# Nanobody design against the Bacillaceae tail terminator

Target, the tail terminator from Bacillaceae: MRIKDLVDFIESLYSFPYFYNKFPREHAPDECAAVRLTGGFPVEQWLGKRQPSFQILVRGLKDVDDPDSITKCEEKAFSIHSLLTNRRDFKIGTESVVVIRAMNSVPIYIGDDDAGRPIYSMNFDVVIRPNLKEE

Starting nanobody binder (both chains are numbered sequentially): EVQLVESGGGLVQPGGSLTLSCAASGFSFSIYMMAWYRQAPGKKRELVAGIFASGRIKYMDSVKGRFTISRDNAKNSVYLQMNSLRAEDTAVYYCAAKLGIYSEPDYWGQGTLVTVSS

Here is the predicted structure of the unmutated complex.
């Protein structure tokens, strides 16, 4: 599962500025998301089963620009979380996905960055359907 | 307060062209998917074109190759260039903004009428 295909899929569900791996230092809106692959379980050789994992970090407006920034950021994080949680039987790029599982029941506020922008974190596990035609 | 204000509608002959504009204010324009919908008399409102925050674009099949959506985040504006207009393109055109792609739009404009008639 490549990061570009994952991000394209997430964007197909919820509009937001998505970036690969980390928040850019410059030329990004305050409200954006970073999506990164976080590994997953080892590939099961005899079944071909793969379970990659990924994280989404959702960033909000600066606290000085909006005193309700944390609440608004949480609302967006919950929207993304609910759209992905337990989603079944679809494709990410060429990969057939059985299910996406949320590793936490809710997005987690992990604090603010140096500019006072709140960040919410969510982690997901992906079950990819084995290729049964290899033999 | 959120506003989406459409302009550029009017009467045009078949084969003609129009440019619709939508000026947005009161929300974080750059994070939204911006879209044009249309509603002909007696028909359901339908998605015509959408442009994601990333700049990725989608069109309904009947307008591909004739219509072009674009956005300018610096001006908080979205545009629909309509070429090779046909009578079946006659409708009220609405600007909309949405975050959940399969949800109802969060915000709607008032609409602008496009009439294609000789």
């Amino acid at each position: 599962m490549r990061i570009k295909d994952l991000v394209d899929f997430i964007e197909s569900l919820y509009s937001f500025p998505y970036f690969y791996n980390k928040f850019p230092r410059e030329h990004a809106p305050d409200e954006c998301a970073a999506v990164r692959l976080t590994g997953g379980f080892p590939v099961e050789q005899w079944l071909g089963k793969r379970q990659p994992s990924f994280q989404i970090l959702v960033r909000g407006l600066k606290d000085v620009d909006d005193p309700d920034s944390i609440t608004k950021c949480e609302e967006k994080a919950f929207s993304i979380h609910s759209l992905l949680t337990n989603r079944r039987d679809f494709k990410i790029g060429t990969e057939s996905v059985v299910v996406i599982r949320a590793m936490n029941s809710v997005p987690i506020y992990i604090g603010d960055d140096d500019a006072g922008r709140p960040i919410y974190s969510m982690n997901f596990d992906v079950v990819i359907r084995p290729n049964l035609k290899e033999e | 307060e959120v506003q989406l204000v459409e302009s550029g509608g009017g009467l045009v002959q078949p084969g003609g062209s129009l440019t619709l504009s939508c000026a947005a204010s009161g929300f974080s324009f750059s994070i939204y998917m911006m879209a044009w919908y249309r509603q002909a008399p007696g028909k359901k409102r339908e998605l015509v074109a959408g442009i994601f925050a990333s700049g990725r674009i989608k069109y309904m099949d009947s307008v591909k190759g004739r219509f072009t959506i674009s956005r300018d985040n610096a001006k908080n504006s979205v545009y629909l260039q309509m070429n090779s207009l046909r009578a079946e393109d006659t409708a009220v055109y609405y600007c909309a903004a949405k975050l959940g792609i399969y949800s109802e739009p969060d915000y709607w404009g008032q609409g602008t009428l496009v009439t294609v008639s000789s």

All structures and outcomes here are computed predictions, and none comes from an experiment.

1. When arginine in place of Ser28, threonine in place of Met33 and lysine in place of Ser54 are modeled in the starting binder, the complex is strongly destabilized. Originally, Ser28 hydrogen-bonds to target Glu31, the Met33 backbone to target Ser15, and Ser54 to target Glu11. The variant cannot be placed reliably, even though its new positive charges replace residues facing glutamates. No single substitution can be blamed, and the starting design stays.

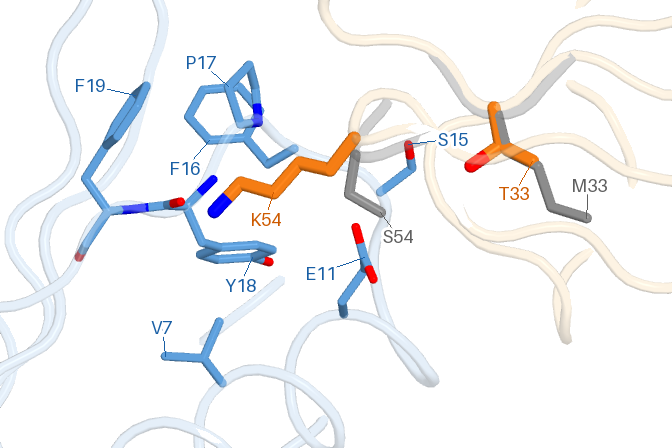
Lysine in place of Ser54 and threonine in place of Met33, laid onto the earlier pose near target Glu11 and Ser15, with old side chains gray, new ones orange and target residues blue. Here and below, any dashes link polar atoms that lie close in one sampled model; the discussion ignores those that don't recur across predictions.

2. Modeling suggests that, with glutamate in place of Arg56, the binder loses much of its affinity. Arg56, in CDR2, forms salt bridges with Asp8 and Glu11 on a target helix. Glutamate would bring a negative charge to this acidic patch, and repulsion probably explains why no credible binding mode emerges. Arg56 is kept.

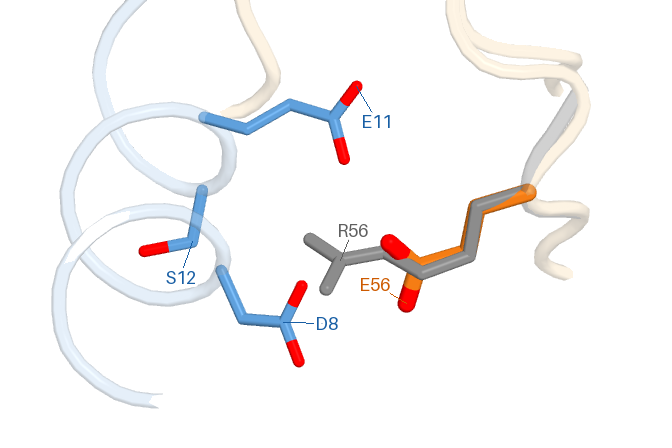
Glutamate in place of Arg56, laid onto the earlier pose beside target Asp8, Glu11 and Ser12.

3. When you put arginine in place of Leu99, predicted affinity rises. Like leucine, this CDR3 arginine rests against target Tyr14 and shares a backbone hydrogen bond with target Ser15. Elsewhere, binder Ala53 and Arg56 gain hydrogen bonds to target Ser15 and Ser12, respectively, and the backbone of binder Ile101 switches from target Leu13 to Ser12. Binder Ser28 and Ile31 let go of target Glu31. The gain may come from this rearrangement, since arginine adds no contact of its own. This becomes the best design so far.

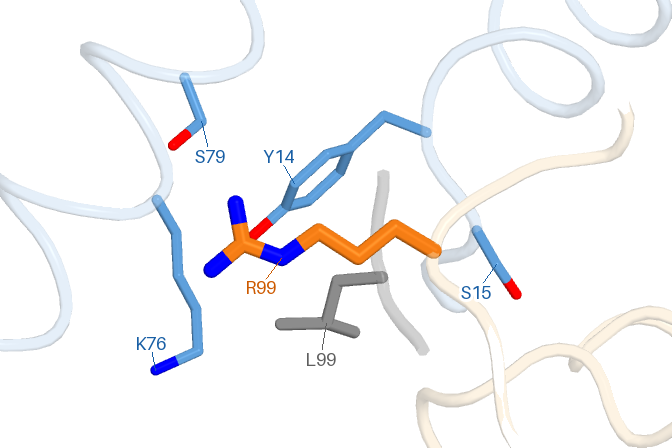
Arginine in place of Leu99, with target Tyr14, Ser15, Lys76 and Ser79.

4. When proline in place of Ile101 is modeled, the complex is greatly destabilized. Ile101 lies against target Ser12 and bonds to it backbone to backbone. Proline lacks an amide hydrogen and restricts the backbone, which may not suit CDR3 as it is arranged in this design. The variant finds no dependable position on the target and is dropped.

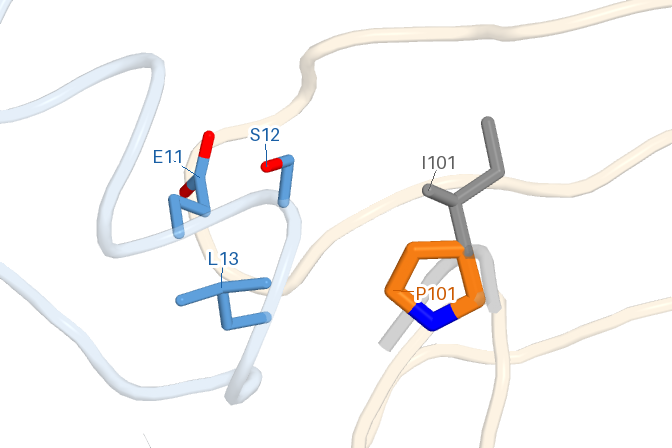
Proline in place of Ile101, with target Glu11, Ser12 and Leu13.

5. Modeling suggests that, with lysine in place of Met33, the binder suffers a large loss of affinity. Met33, in CDR1, hydrogen-bonds to target Ser15 through its backbone, which lysine could also do, so that contact does not explain why the binder's placement becomes uncertain. A charged side chain may be hard to accommodate here. Met33 stays.

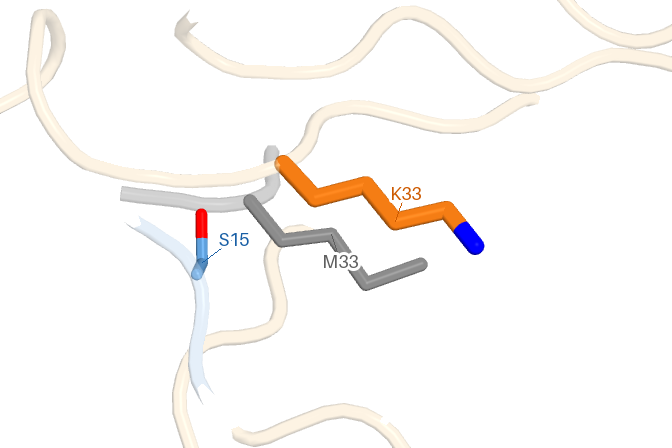
Lysine in place of Met33, with target Ser15.

6. When you put isoleucine in place of Tyr102, predicted affinity falls. The tyrosine packs against target Leu13, whereas isoleucine only grazes target Ser12, Leu13 and Arg87. Binder Arg56 also loses its hydrogen bond to target Ser12. In this pose the shorter side chain seems unable to fill the ring's space, and the substitution is not kept.

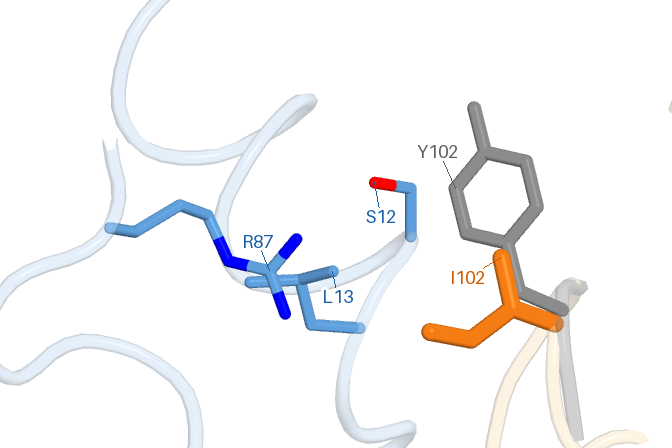
Isoleucine in place of Tyr102, with target Ser12, Leu13 and Arg87.

7. When histidine in place of Tyr32, glutamine in place of Met33 and phenylalanine in place of Arg99 are modeled, the complex is severely destabilized. Beforehand, Tyr32 only brushes target Ser15, the backbones of Met33 and Arg99 bond to that serine, and Arg99 leans on target Tyr14. The new complex is too uncertain to show which substitution does the damage, and none is carried forward.

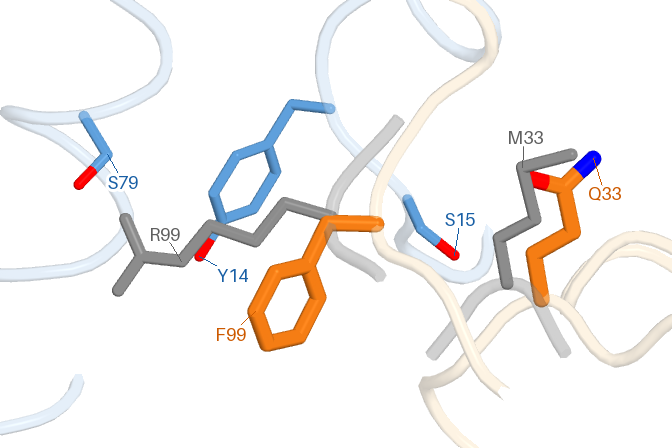
Phenylalanine in place of Arg99 and glutamine in place of Met33, with target Tyr14, Ser15 and Ser79.

8. Modeling suggests that, with isoleucine in place of Ala53, threonine in place of Arg56 and phenylalanine in place of Tyr102, the binder loses a great deal of affinity. Ala53 fits against target Phe16 and Pro17, where isoleucine could be crowded. Threonine cannot reproduce the arginine's salt bridges to target Asp8 and Glu11, while phenylalanine keeps a ring that could meet target Leu13. With no trustworthy structure for the variant, these remain inferences. Design 3 is still the best so far.

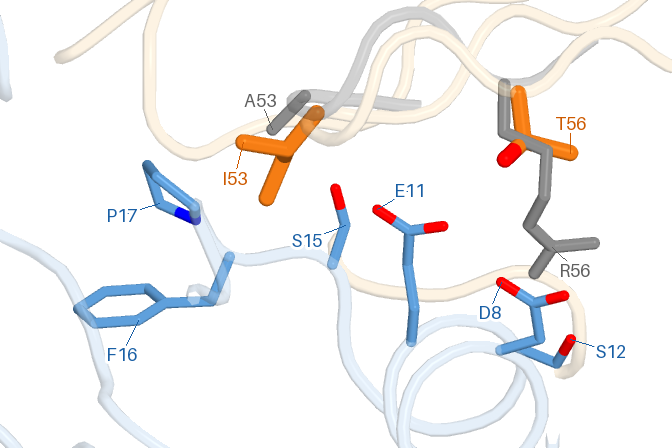
Threonine in place of Arg56 and isoleucine in place of Ala53, laid onto the earlier pose near target Asp8, Glu11, Phe16 and Pro17.

9. When you put isoleucine in place of Lys98, proline in place of Ile101 and isoleucine in place of Tyr102, predicted affinity rises. The binder shifts on the target. Where Lys98 hardly reached target Ser15, Ile98 bonds to it through its backbone. Pro101 sits on target Tyr14, and Ile102 lies along target Ser12 through Ser15, with a backbone hydrogen bond to Leu13. Binder Arg99 now reaches target Phe16 and Glu31, and binder Ile31 trades target Phe16 for Pro29. Binder Ile31 and Ala53 give up their bonds to target Ser15. The substitutions at 101 and 102 each hurt alone, in designs 4 and 6, so the benefit appears to depend on the combination and the new pose. All three are carried forward.

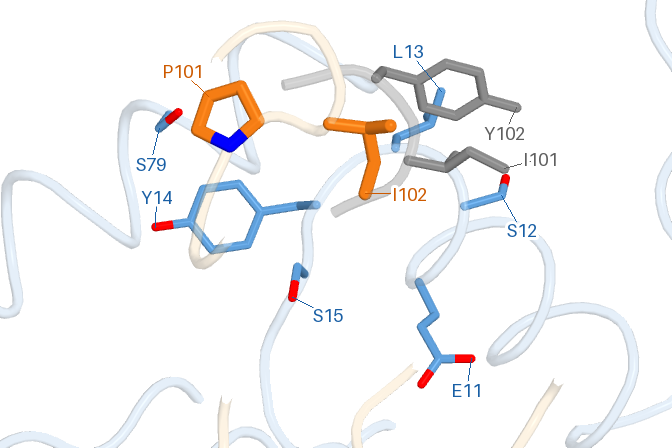
Isoleucine in place of Tyr102 and proline in place of Ile101, with the old binder laid onto the new pose near target Ser12, Leu13, Tyr14 and Ser15.

10. When threonine in place of Ile31, serine in place of Met33 and tryptophan in place of Pro101 are modeled, the complex is destabilized. Thr31 keeps the packing against target Pro17 and Pro29, and Ser33 adds a hydrogen bond to target Ser15. Trp101 stays on target Tyr14 and also bonds to target Ser79. Binder Arg99 no longer packs against target Glu31, but the contact changes are mostly gains and do not readily explain the decline. Design 9 remains the best so far.

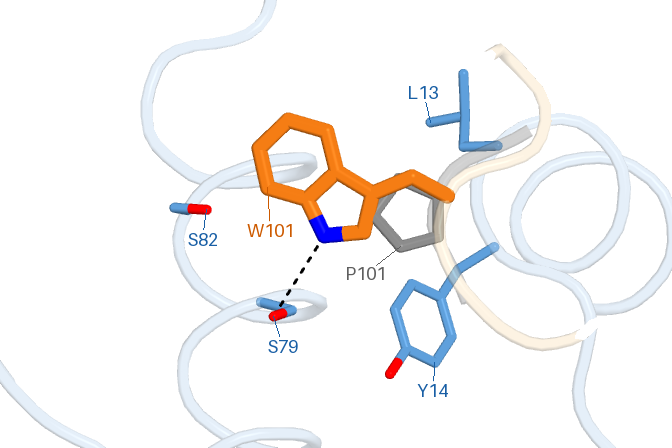
Tryptophan in place of Pro101, with target Leu13, Tyr14, Ser79 and Ser82.

11. Modeling suggests that, with proline in place of Phe52 and serine in place of both Arg99 and Gly100, the binder's affinity drops sharply. Phe52 covers target Glu11 and Ser12, Arg99 meets target Phe16 and forms a salt bridge with Glu31, and Gly100 pairs with the backbone of target Ser15. The variant has no well-defined binding mode. Losing two large side chains, or the backbone freedom of glycine, could account for this. The design is set aside.

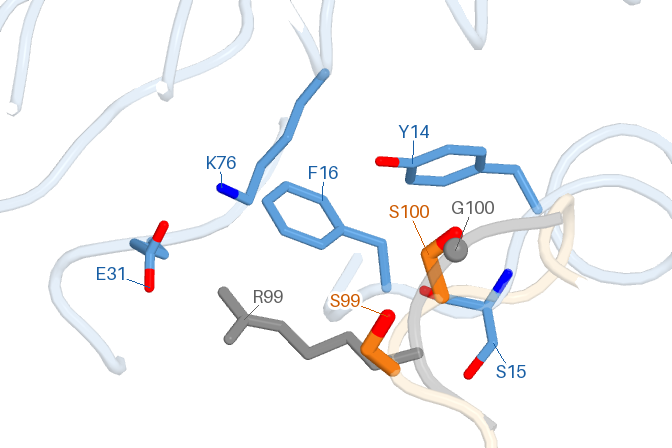
Serine in place of both Arg99 and Gly100, laid onto the earlier pose near target Ser15, Phe16, Glu31 and Lys76.

12. When you put phenylalanine in place of Arg56, serine in place of Arg99 and alanine in place of Pro101, predicted affinity falls steeply. Phe56 merely skims target Asp8, Glu11 and Ser12, without the former salt bridges. Ser99 loses target Phe16 and Glu31, and Ala101 scarcely reaches target Tyr14. Contact thins at all three sites, so each may contribute, and none of the substitutions is kept.

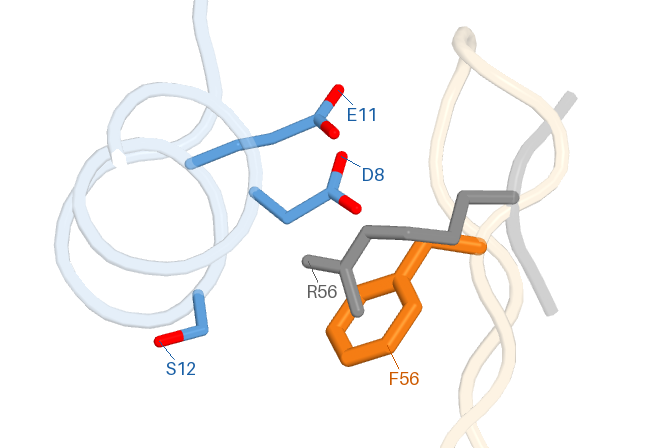
Phenylalanine in place of Arg56, with target Asp8, Glu11 and Ser12.

13. When valine in place of Met33, arginine in place of Phe52 and tryptophan in place of Arg99 are modeled, the complex is strongly destabilized. Arg52 keeps the packing on the target helix and adds a salt bridge to Glu11 and a hydrogen bond to the Asp8 backbone there. However, Val33 touches target Ser15 without the earlier backbone bond, and Trp99 lies on target Phe16 and Pro17 but leaves Glu31. Binder Ile31 comes off target Pro17 and Pro29, and binder Ser54 loses its bond to target Glu11. These losses seem to outweigh the gains, and design 9 stays.

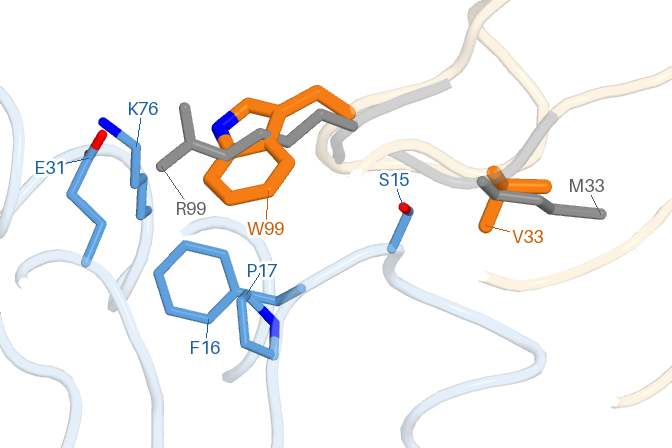
Tryptophan in place of Arg99 and valine in place of Met33, with target Ser15, Phe16, Pro17 and Glu31.

14. Modeling suggests that, with arginine in place of Phe52, threonine in place of Ile98 and asparagine in place of Gly100, the binder loses much of its affinity. In the best design so far, Phe52 rests on target Glu11 and Ser12, and the backbones of Ile98 and Gly100 hold target Ser15. A side chain at 100 might disturb this close approach, but the variant cannot be positioned with confidence and the three effects cannot be separated. It is dropped.

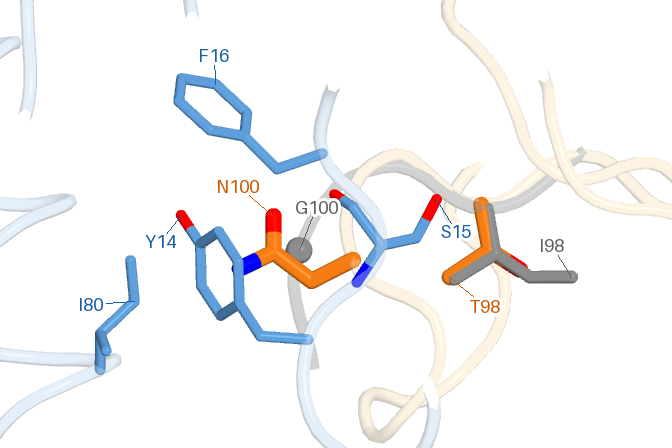
Asparagine in place of Gly100 and threonine in place of Ile98, laid onto the earlier pose near target Tyr14, Ser15 and Phe16.

15. When you put phenylalanine in place of Arg99, predicted affinity rises. Arginine forms a salt bridge with target Glu31 but also sits near the positive charge of target Lys76. Phenylalanine packs against target Phe16, Pro17, Glu31 and Lys76, so broader packing and relief from repulsion probably more than repay the lost salt bridge. The same substitution was part of design 7, but that design started from the earlier pose and also changed CDR1. Phe99 is carried forward.

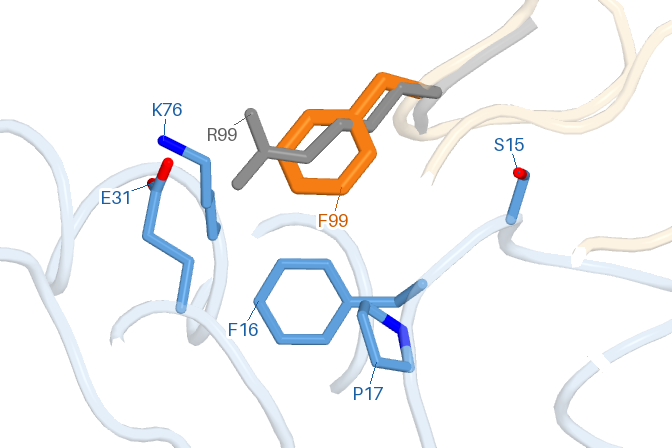
Phenylalanine in place of Arg99, with target Phe16, Pro17, Glu31 and Lys76.

16. When lysine in place of Ile98 is modeled, the complex is greatly destabilized. Restoring the starting residue preserves the backbone hydrogen bond to target Ser15 but removes the packing against it. This isolates Ile98 as important in the current design. The contact change is small for so large an effect, so isoleucine may also support the shape of CDR3. Ile98 stays.

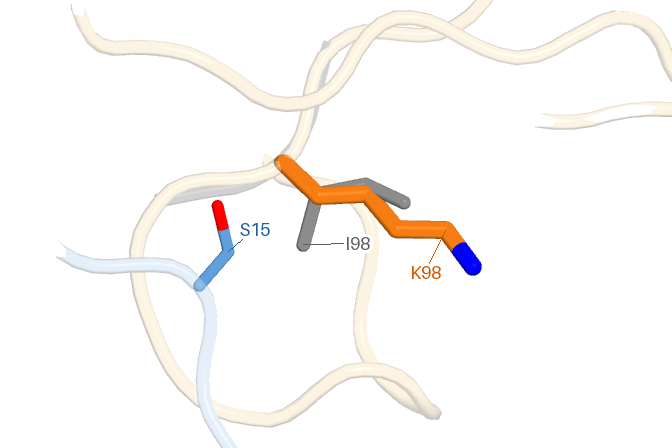
Lysine in place of Ile98, with target Ser15.

17. Modeling suggests that, with aspartate in place of Ile102, the binder's affinity is greatly reduced. Ile102 lies along target Ser12, Leu13, Tyr14 and Ser15 and bonds to the Leu13 backbone. A short, charged aspartate is likely costly to bury against this partly hydrophobic stretch, and no convincing complex emerges. Ile102 is kept.

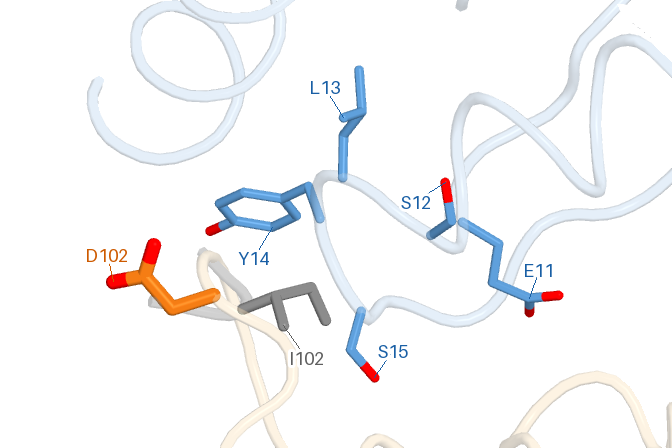
Aspartate in place of Ile102, with target Ser12, Leu13, Tyr14 and Ser15.

The best design overall is design 15, which has a confidently modeled interface and is predicted to bind far better than the starting nanobody. All its substitutions are in CDR3: isoleucine in place of Lys98, phenylalanine in place of Leu99, proline in place of Ile101 and isoleucine in place of Tyr102.

Final sequence: EVQLVESGGGLVQPGGSLTLSCAASGFSFSIYMMAWYRQAPGKKRELVAGIFASGRIKYMDSVKGRFTISRDNAKNSVYLQMNSLRAEDTAVYYCAAIFGPISEPDYWGQGTLVTVSS

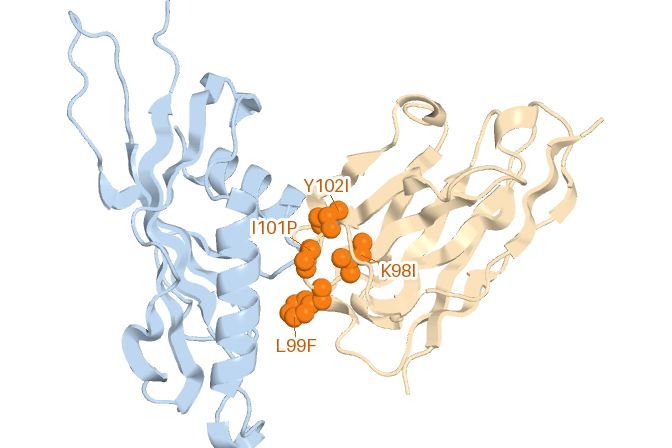
The whole final complex, with the target pale blue, the binder pale orange and the side chains that differ from the start as orange spheres.

Against this target, the predictions favor a binder that engages both the acidic helix and the loop after it. On the helix, binder position 56 calls for arginine to pair with target Asp8 and Glu11, supported by packing from binder Phe52 and a hydrogen bond from binder Ser54. In the loop, target Ser15 is held by the backbones of binder Met33, Ile98 and Gly100. Around it, hydrophobic binder side chains are favored: Ile31 on target Pro17 and Pro29, Ile98 on target Ser15, Phe99 among target Phe16, Pro17, Glu31 and Lys76, Pro101 on target Tyr14, and Ile102 along target Ser12 through Ser15.

The predictions disfavor glutamate at binder position 56, lysine at 33, a return to lysine at 98 and aspartate at 102. Every design that replaces Met33, Phe52, Arg56 or Gly100 fares worse, although Phe52 and Gly100 are only changed alongside other residues. Ile98, Pro101 and Ile102 are best treated as a set, since the last two each lower predicted affinity when introduced alone.